Client: The target is a possible carbonyl reductase (NADPH) from Bacilli.

Target sequence: MGIFKPMNYFDIDEATWQKFIDVNVYSGNALAKFYLSKMLDKDFGRIIFIASEEAIMPSGEMPQYSLTKTMNLSIAKSLSKLTAGTHVTVNTIMPGSTLTEGVEAMINNMYKDFDLPKKEWESDFMKNHRPLSQIQRLIRPEEIGRFVTFVASPYASSFSGEALRLDGGLVPTIF

Starting nanobody, numbered sequentially: EVQLVESGGGVVQPGGSLRLSCVASRIDVSTSIMAWYRQTPGNQRDWLATITSSGSLYYADSVKGRFTVSRDNAKNTVYLQMNSLRPEDTALYYCRDGLYDYWGQGTLVTVSS

Consultant: All structures and binding changes here come from computation, not measurement.

Client: The first mutant is R96Q. In the binder's CDR3, R96 hydrogen-bonds to target N109 and forms a salt bridge with D113, near K112. Is R96Q likely to make the binder stickier?

Consultant: No, likely far less sticky. No reliable bound structure emerges. Glutamine is shorter and neutral, so it probably cannot replace arginine's reach and polar contacts.

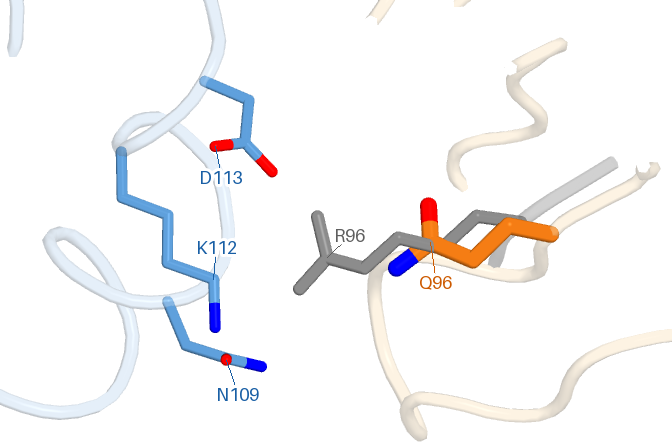
R96Q beside target N109, K112 and D113, with the old side chain gray, the new one orange and target residues blue. Throughout, dashed lines are the polar contacts of just the one model drawn; the discussion ignores those that don't recur across predictions.

Client: Next, L99I, Y100R and D101H in CDR3. L99 rests against target P6, E61 and M106; Y100 covers P6, M7, N8 and E61; D101 touches N109. Does the combination favour binding or disfavour it?

Consultant: The prediction strongly disfavours it. The model cannot place this mutant with confidence. Changing shape and charge together may disrupt the loop, but no single substitution can be blamed.

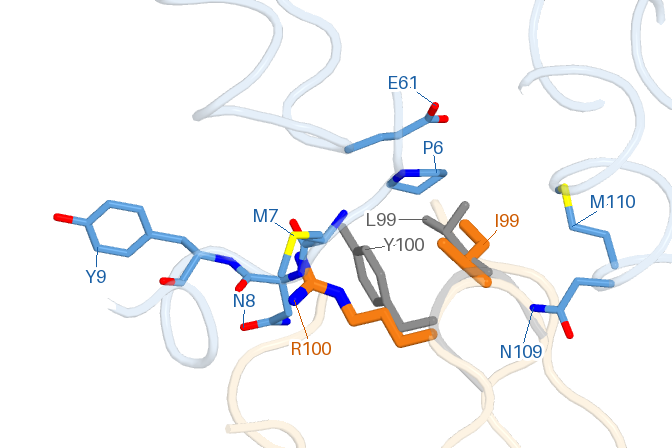
L99I and Y100R, laid onto the incumbent's pose, near target P6, M7, N8 and E61.

Client: Consider S56T with Y100H. CDR2's S56 hydrogen-bonds to target N128, and Y100 to the backbone of E61. In what direction, if any, would they move binding?

Consultant: Upward, as predicted, making this the incumbent. T56 keeps its bond, while H100 retains tyrosine's contacts and adds a bond to the target's M7 backbone. A compact ring with polar nitrogens may suit that exposed backbone, though either substitution could contribute.

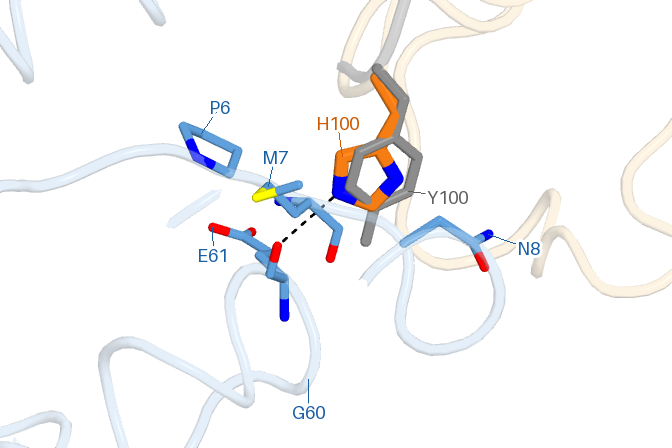
Y100H beside target P6, M7, N8 and E61.

Client: Y58 in CDR2 lies against target F114, L116 and D124, hydrogen-bonding to the last. What is the expected affinity change for Y58L?

Consultant: A large expected decrease. Leucine reaches only F114. Tyrosine probably suits this spot because its ring covers hydrophobic residues while its hydroxyl reaches the aspartate.

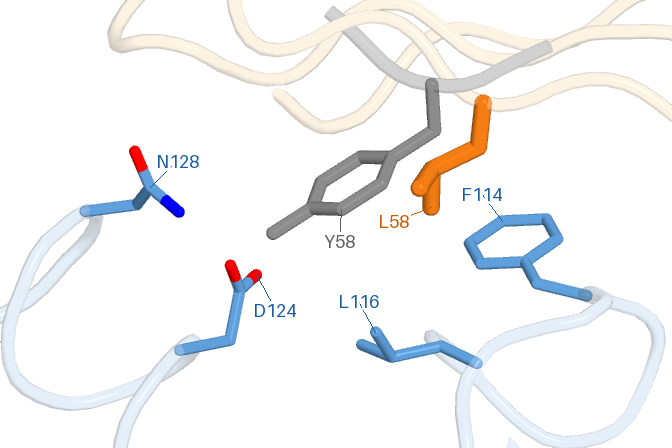
Y58L beside target F114, L116 and D124.

Client: Binder L99 now touches target E61 and M110, and H100 bonds to the M7 and E61 backbones. Give me a call on L99E with H100I: keep, cut, or indifferent?

Consultant: Cut; predicted binding worsens sharply, and the placement is uncertain. Glutamate could repel target E61, and isoleucine's side chain cannot hydrogen-bond. Either might be responsible.

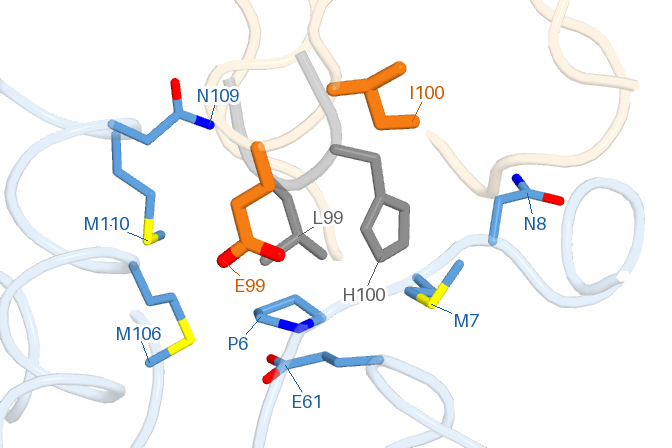
H100I and L99E, laid onto the incumbent's pose, near target M7, E61 and M110.

Client: G98 in CDR3 bonds through its backbone to target N109. Does the G98K mutant bind more tightly than the incumbent?

Consultant: No, far less tightly in the prediction. Lysine keeps that bond and adds others to the target's M110 and K112 backbones. However, binder R96 loses its bond to the N109 backbone, and I33 leaves target Y111. In this setting, accommodating lysine may unsettle its neighbours.

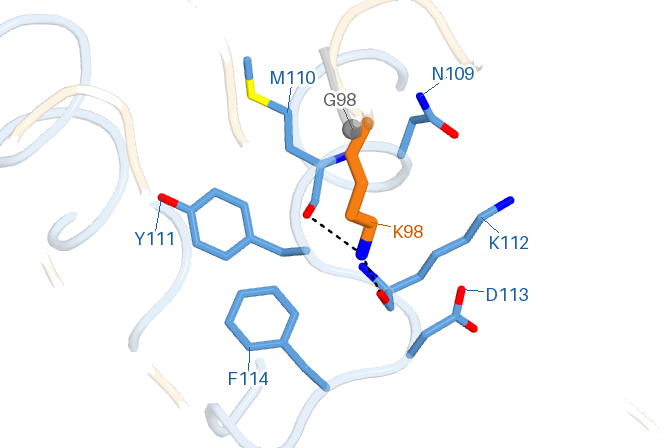
G98K beside target N109, M110, K112 and D113.

Client: In CDR2, T52 hydrogen-bonds to target N128, and S53 to H129 and the N128 backbone. Are T52V and S53R likely to make the binder stickier?

Consultant: No, likely less sticky. Both positions still touch the target, and R53 forms a salt bridge with its E61, but the original hydrogen bonds vanish. Losing the hydroxyls, or bringing arginine near target R130, may outweigh the gain.

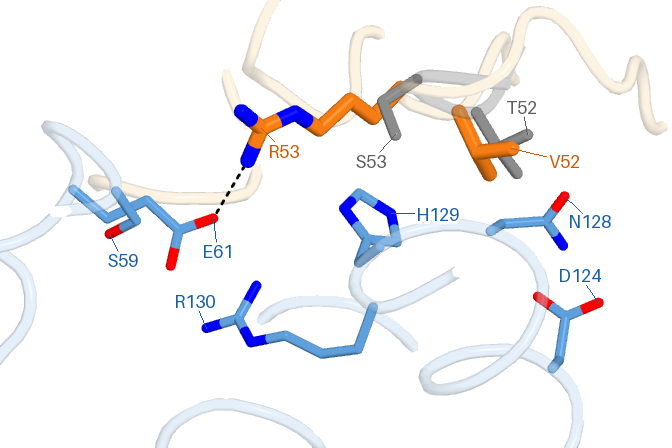
S53R and T52V near target E61, N128, H129 and R130.

Client: I33 in CDR1 nestles against target M110, Y111 and F114. Does I33Y favour binding or disfavour it?

Consultant: It heavily disfavours modelled binding. Tyrosine reaches target H129 but loses Y111, while binder Y58 loses L116 and H100 loses its packing against E61. With these neighbours, the larger ring seems to shift the fit.

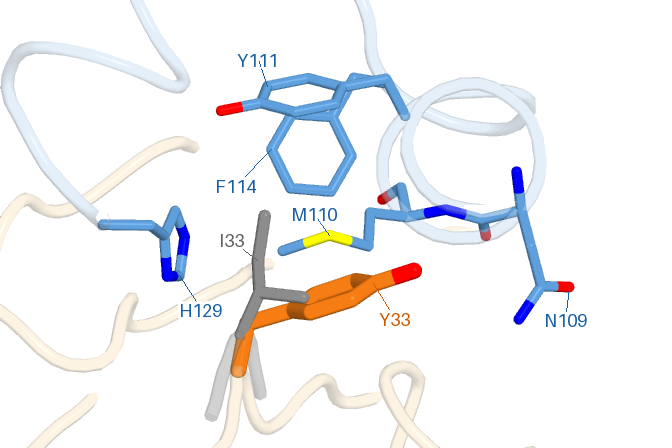
I33Y beside target M110, Y111, F114 and H129.

Client: Take I33M, at that same hydrophobic patch, with H100Y, which replaces the histidine bonded to the target's M7 and E61 backbones. Which way, if any, would binding move?

Consultant: Downward, by the prediction. Methionine keeps isoleucine's partners, but tyrosine loses the M7 bond and the packing against E61. That fits a preference for histidine, although methionine's flexibility could also cost something.

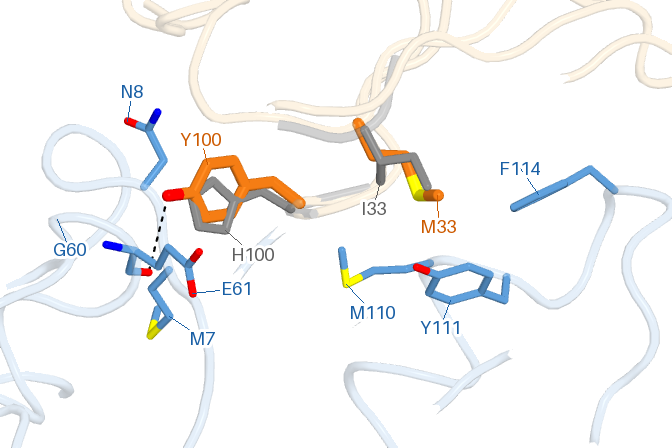
H100Y and I33M near target M7, E61, M110, Y111 and F114.

Client: S54 in CDR2 touches target N128 and hydrogen-bonds to it. What affinity change is expected for S54G?

Consultant: A predicted increase, so this becomes the incumbent. G54 bonds to N128 backbone to backbone, and binder L99 gains contact with target M106. Glycine's conformational freedom probably lets the loop settle against the target's main chain.

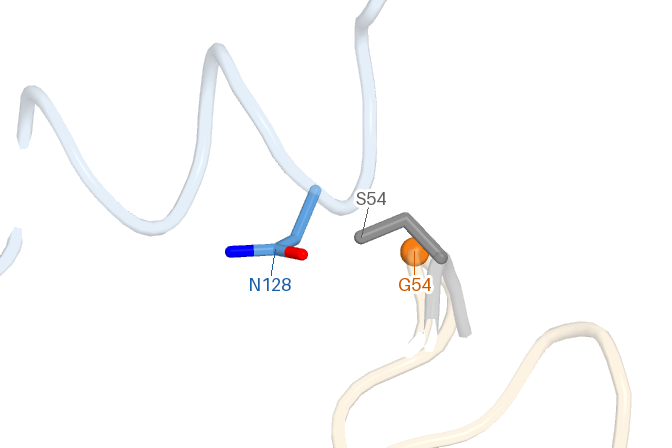
S54G beside target N128.

Client: Binder S53 currently rests against target H129, and G98 still bonds to N109. What is your call on S53Y with G98H: keep, cut, or indifferent?

Consultant: Cut; computed binding is much worse. Y53 stays against H129, but H98 loses the N109 bond and only grazes target M110, D113 and F114. Binder T52 also loses its N128 bond. The added rings may crowd the loops out of position.

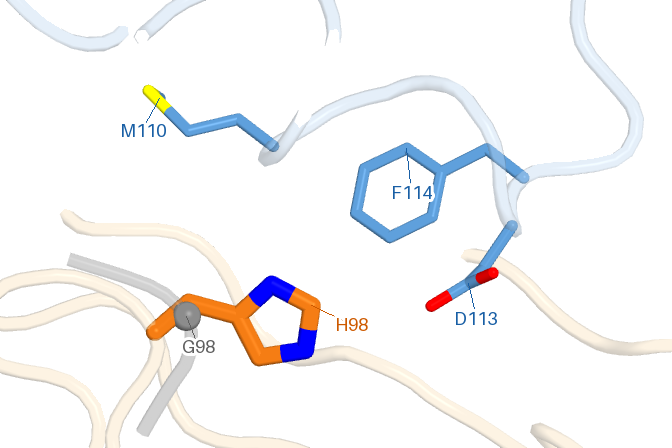
G98H beside target M110, D113 and F114.

Client: Now I33Y, G98K and Y102H together. I33 contacts target M110, Y111 and F114, G98 bonds to N109, and CDR3's Y102 touches N8 and bonds to D11. Does this mutant bind more tightly than the incumbent?

Consultant: Yes, it is predicted to bind more tightly and takes over as incumbent. Y33 covers isoleucine's partners plus H129, and hydrogen-bonds to Y111. K98 keeps the N109 bond, bonds to the M110 backbone and forms a salt bridge with D113. H102 retains the D11 bond, and binder S53 regains its bonds to N128 and H129.

I33Y and G98K each fared badly alone, so context matters. They may accommodate each other, or depend on G54 or H102; these mutants cannot separate the possibilities.

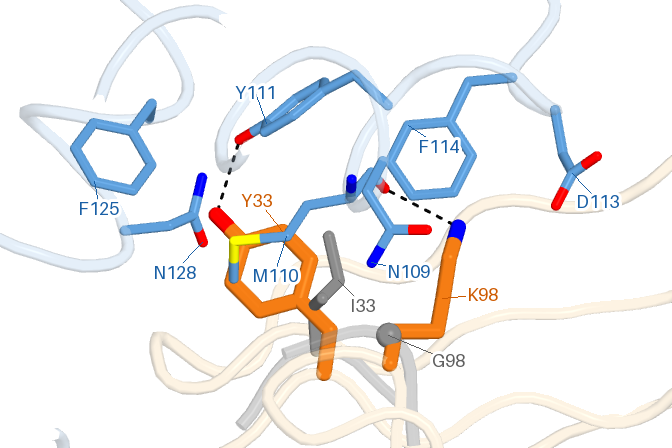
I33Y and G98K near target N109, M110, Y111, D113 and F114.

Client: Next come Y33Q, T50V and S53P. Y33 bonds to target Y111, CDR2's T50 touches F114, and S53 bonds to N128 and H129. Is the binder likely to get stickier?

Consultant: No, likely much less sticky. V50 still meets F114, but Q33 loses Y111 and H129, P53 only rests against H129, and binder G54 loses its N128 bond. Reduced packing and a proline-constrained loop are both plausible causes.

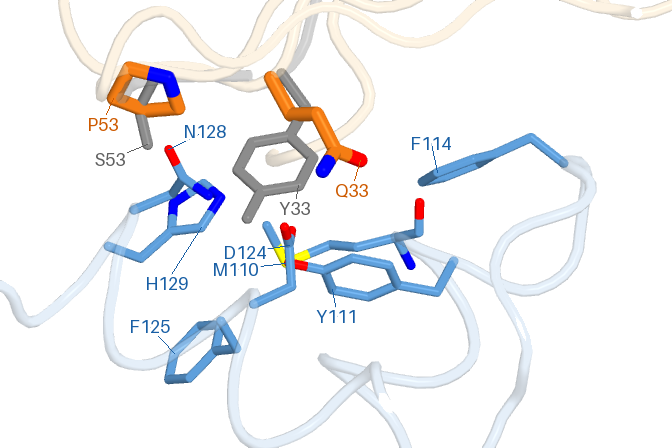
Y33Q and S53P near target M110, Y111, F114, N128 and H129.

Client: What about T50Y alone, replacing the threonine against target F114? Does it favour binding or disfavour it?

Consultant: It is predicted to disfavour it strongly. Y50 still touches F114, but binder Y33 leaves Y111 and bonds to H129 instead, while T52 loses its N128 bond. There is probably too little room for another ring.

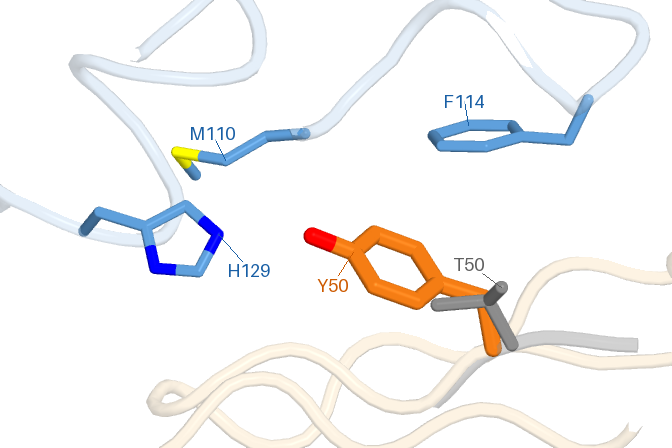
T50Y beside target M110, F114 and H129.

Client: S53 bonds to target N128 and H129, while K98 engages N109, M110 and D113. In what direction would S53I with K98R move binding, if at all?

Consultant: Steeply downward in the model. R98 keeps lysine's interactions and adds contacts, including F114, but I53 loses serine's hydrogen bonds and G54 loses its own to N128. The CDR2 losses may dominate, though arginine is not cleared.

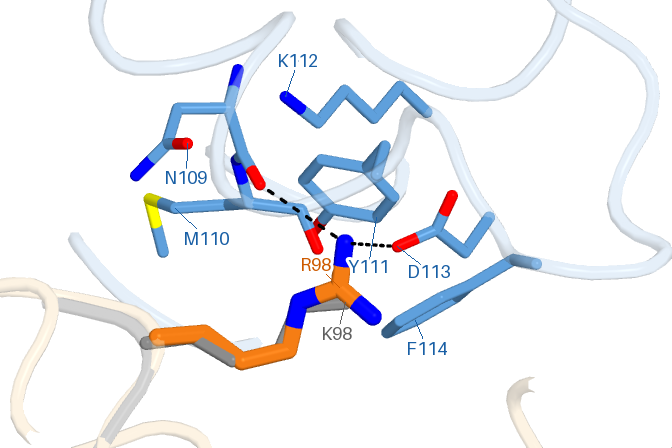
K98R beside target N109, M110, D113 and F114.

Client: R26 in CDR1 lies against target F10 and bonds through its backbone to N8. What is the expected affinity change for R26D?

Consultant: An expected decrease. Both contacts persist, so they do not explain it. Possibly aspartate covers the aromatic ring less well, or its charge is unwelcome near target D11.

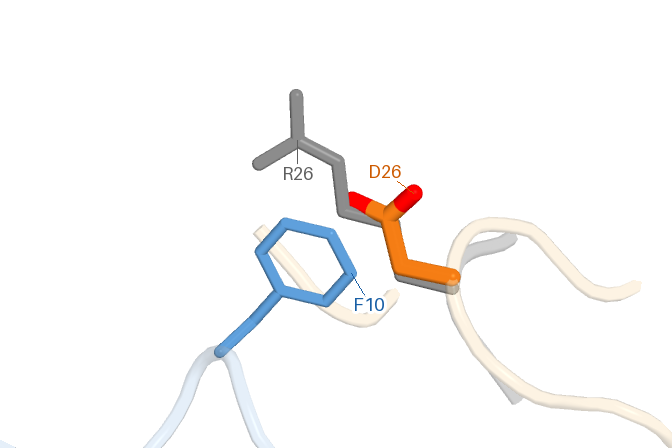
R26D beside target F10.

Client: Y58 contacts target F114 and L116 and bonds to D124; R96 bonds to N109. For Y58T with R96K: keep, cut, or indifferent?

Consultant: Cut; predicted binding falls a long way. T58 retains only F114, as leucine did. K96 loses the N109 bond and sits near the target's positive K112. Binder D101 picks up a bond to N109, evidently without compensating.

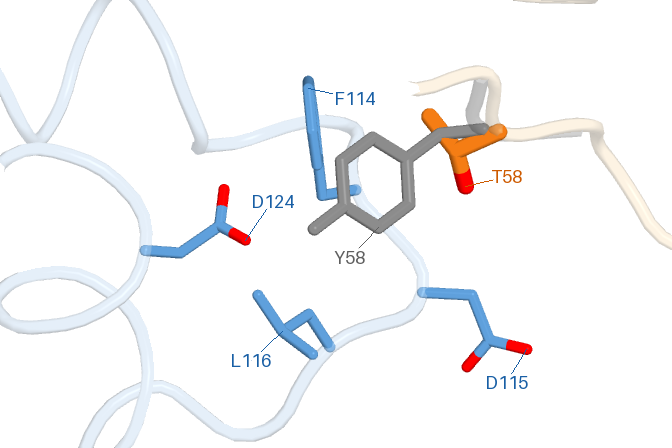
Y58T beside target F114, L116 and D124.

Client: Which design comes out best overall?

Consultant: The incumbent carrying I33Y, S54G, S56T, G98K, Y100H and Y102H. It is predicted to bind far better than the start, with a confidently modelled interface.

Its sequence: EVQLVESGGGVVQPGGSLRLSCVASRIDVSTSYMAWYRQTPGNQRDWLATITSGGTLYYADSVKGRFTVSRDNAKNTVYLQMNSLRPEDTALYYCRDKLHDHWGQGTLVTVSS

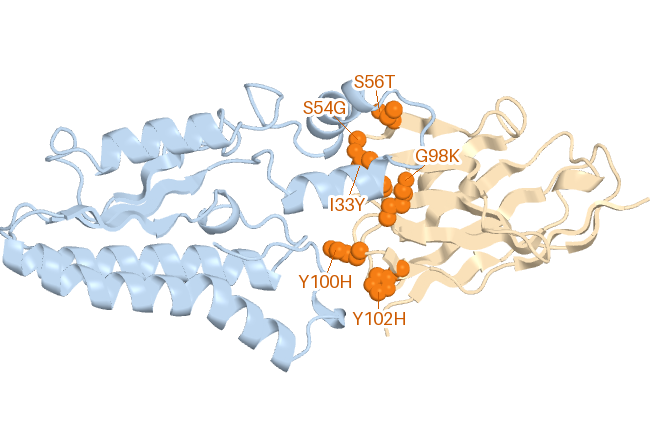
The final complex, with the target pale blue, the binder pale orange and side chains differing from the start as orange spheres.

Client: What does this target want from a binder?

Consultant: The predictions favour covering its M110, Y111 and F114 patch with binder Y33, a small residue at 50, and Y58, which also bonds to D124. Framework Y37 and W47 support this at target D113 and F114. Around target N128 and H129, they favour small hydroxyl side chains at binder 52, 53 and 56, with glycine at 54.

In CDR3, they favour R96 and K98 at target N109 and D113, with Y33 and K98 helping only in the combination tested. L99 and H100 suit the surface around target E61, with H100 bonding to exposed backbone. H102 meets D11, and CDR1's R26 lies against F10.

They argue against bulk at binder 50, losing the ring at 58, replacing arginine at 96 and putting aspartate at 26. Every mutant replacing S53 also fares worse, though always with other substitutions. Above all, avoid buying a new contact at the cost of the hydrogen bonds and packing around it.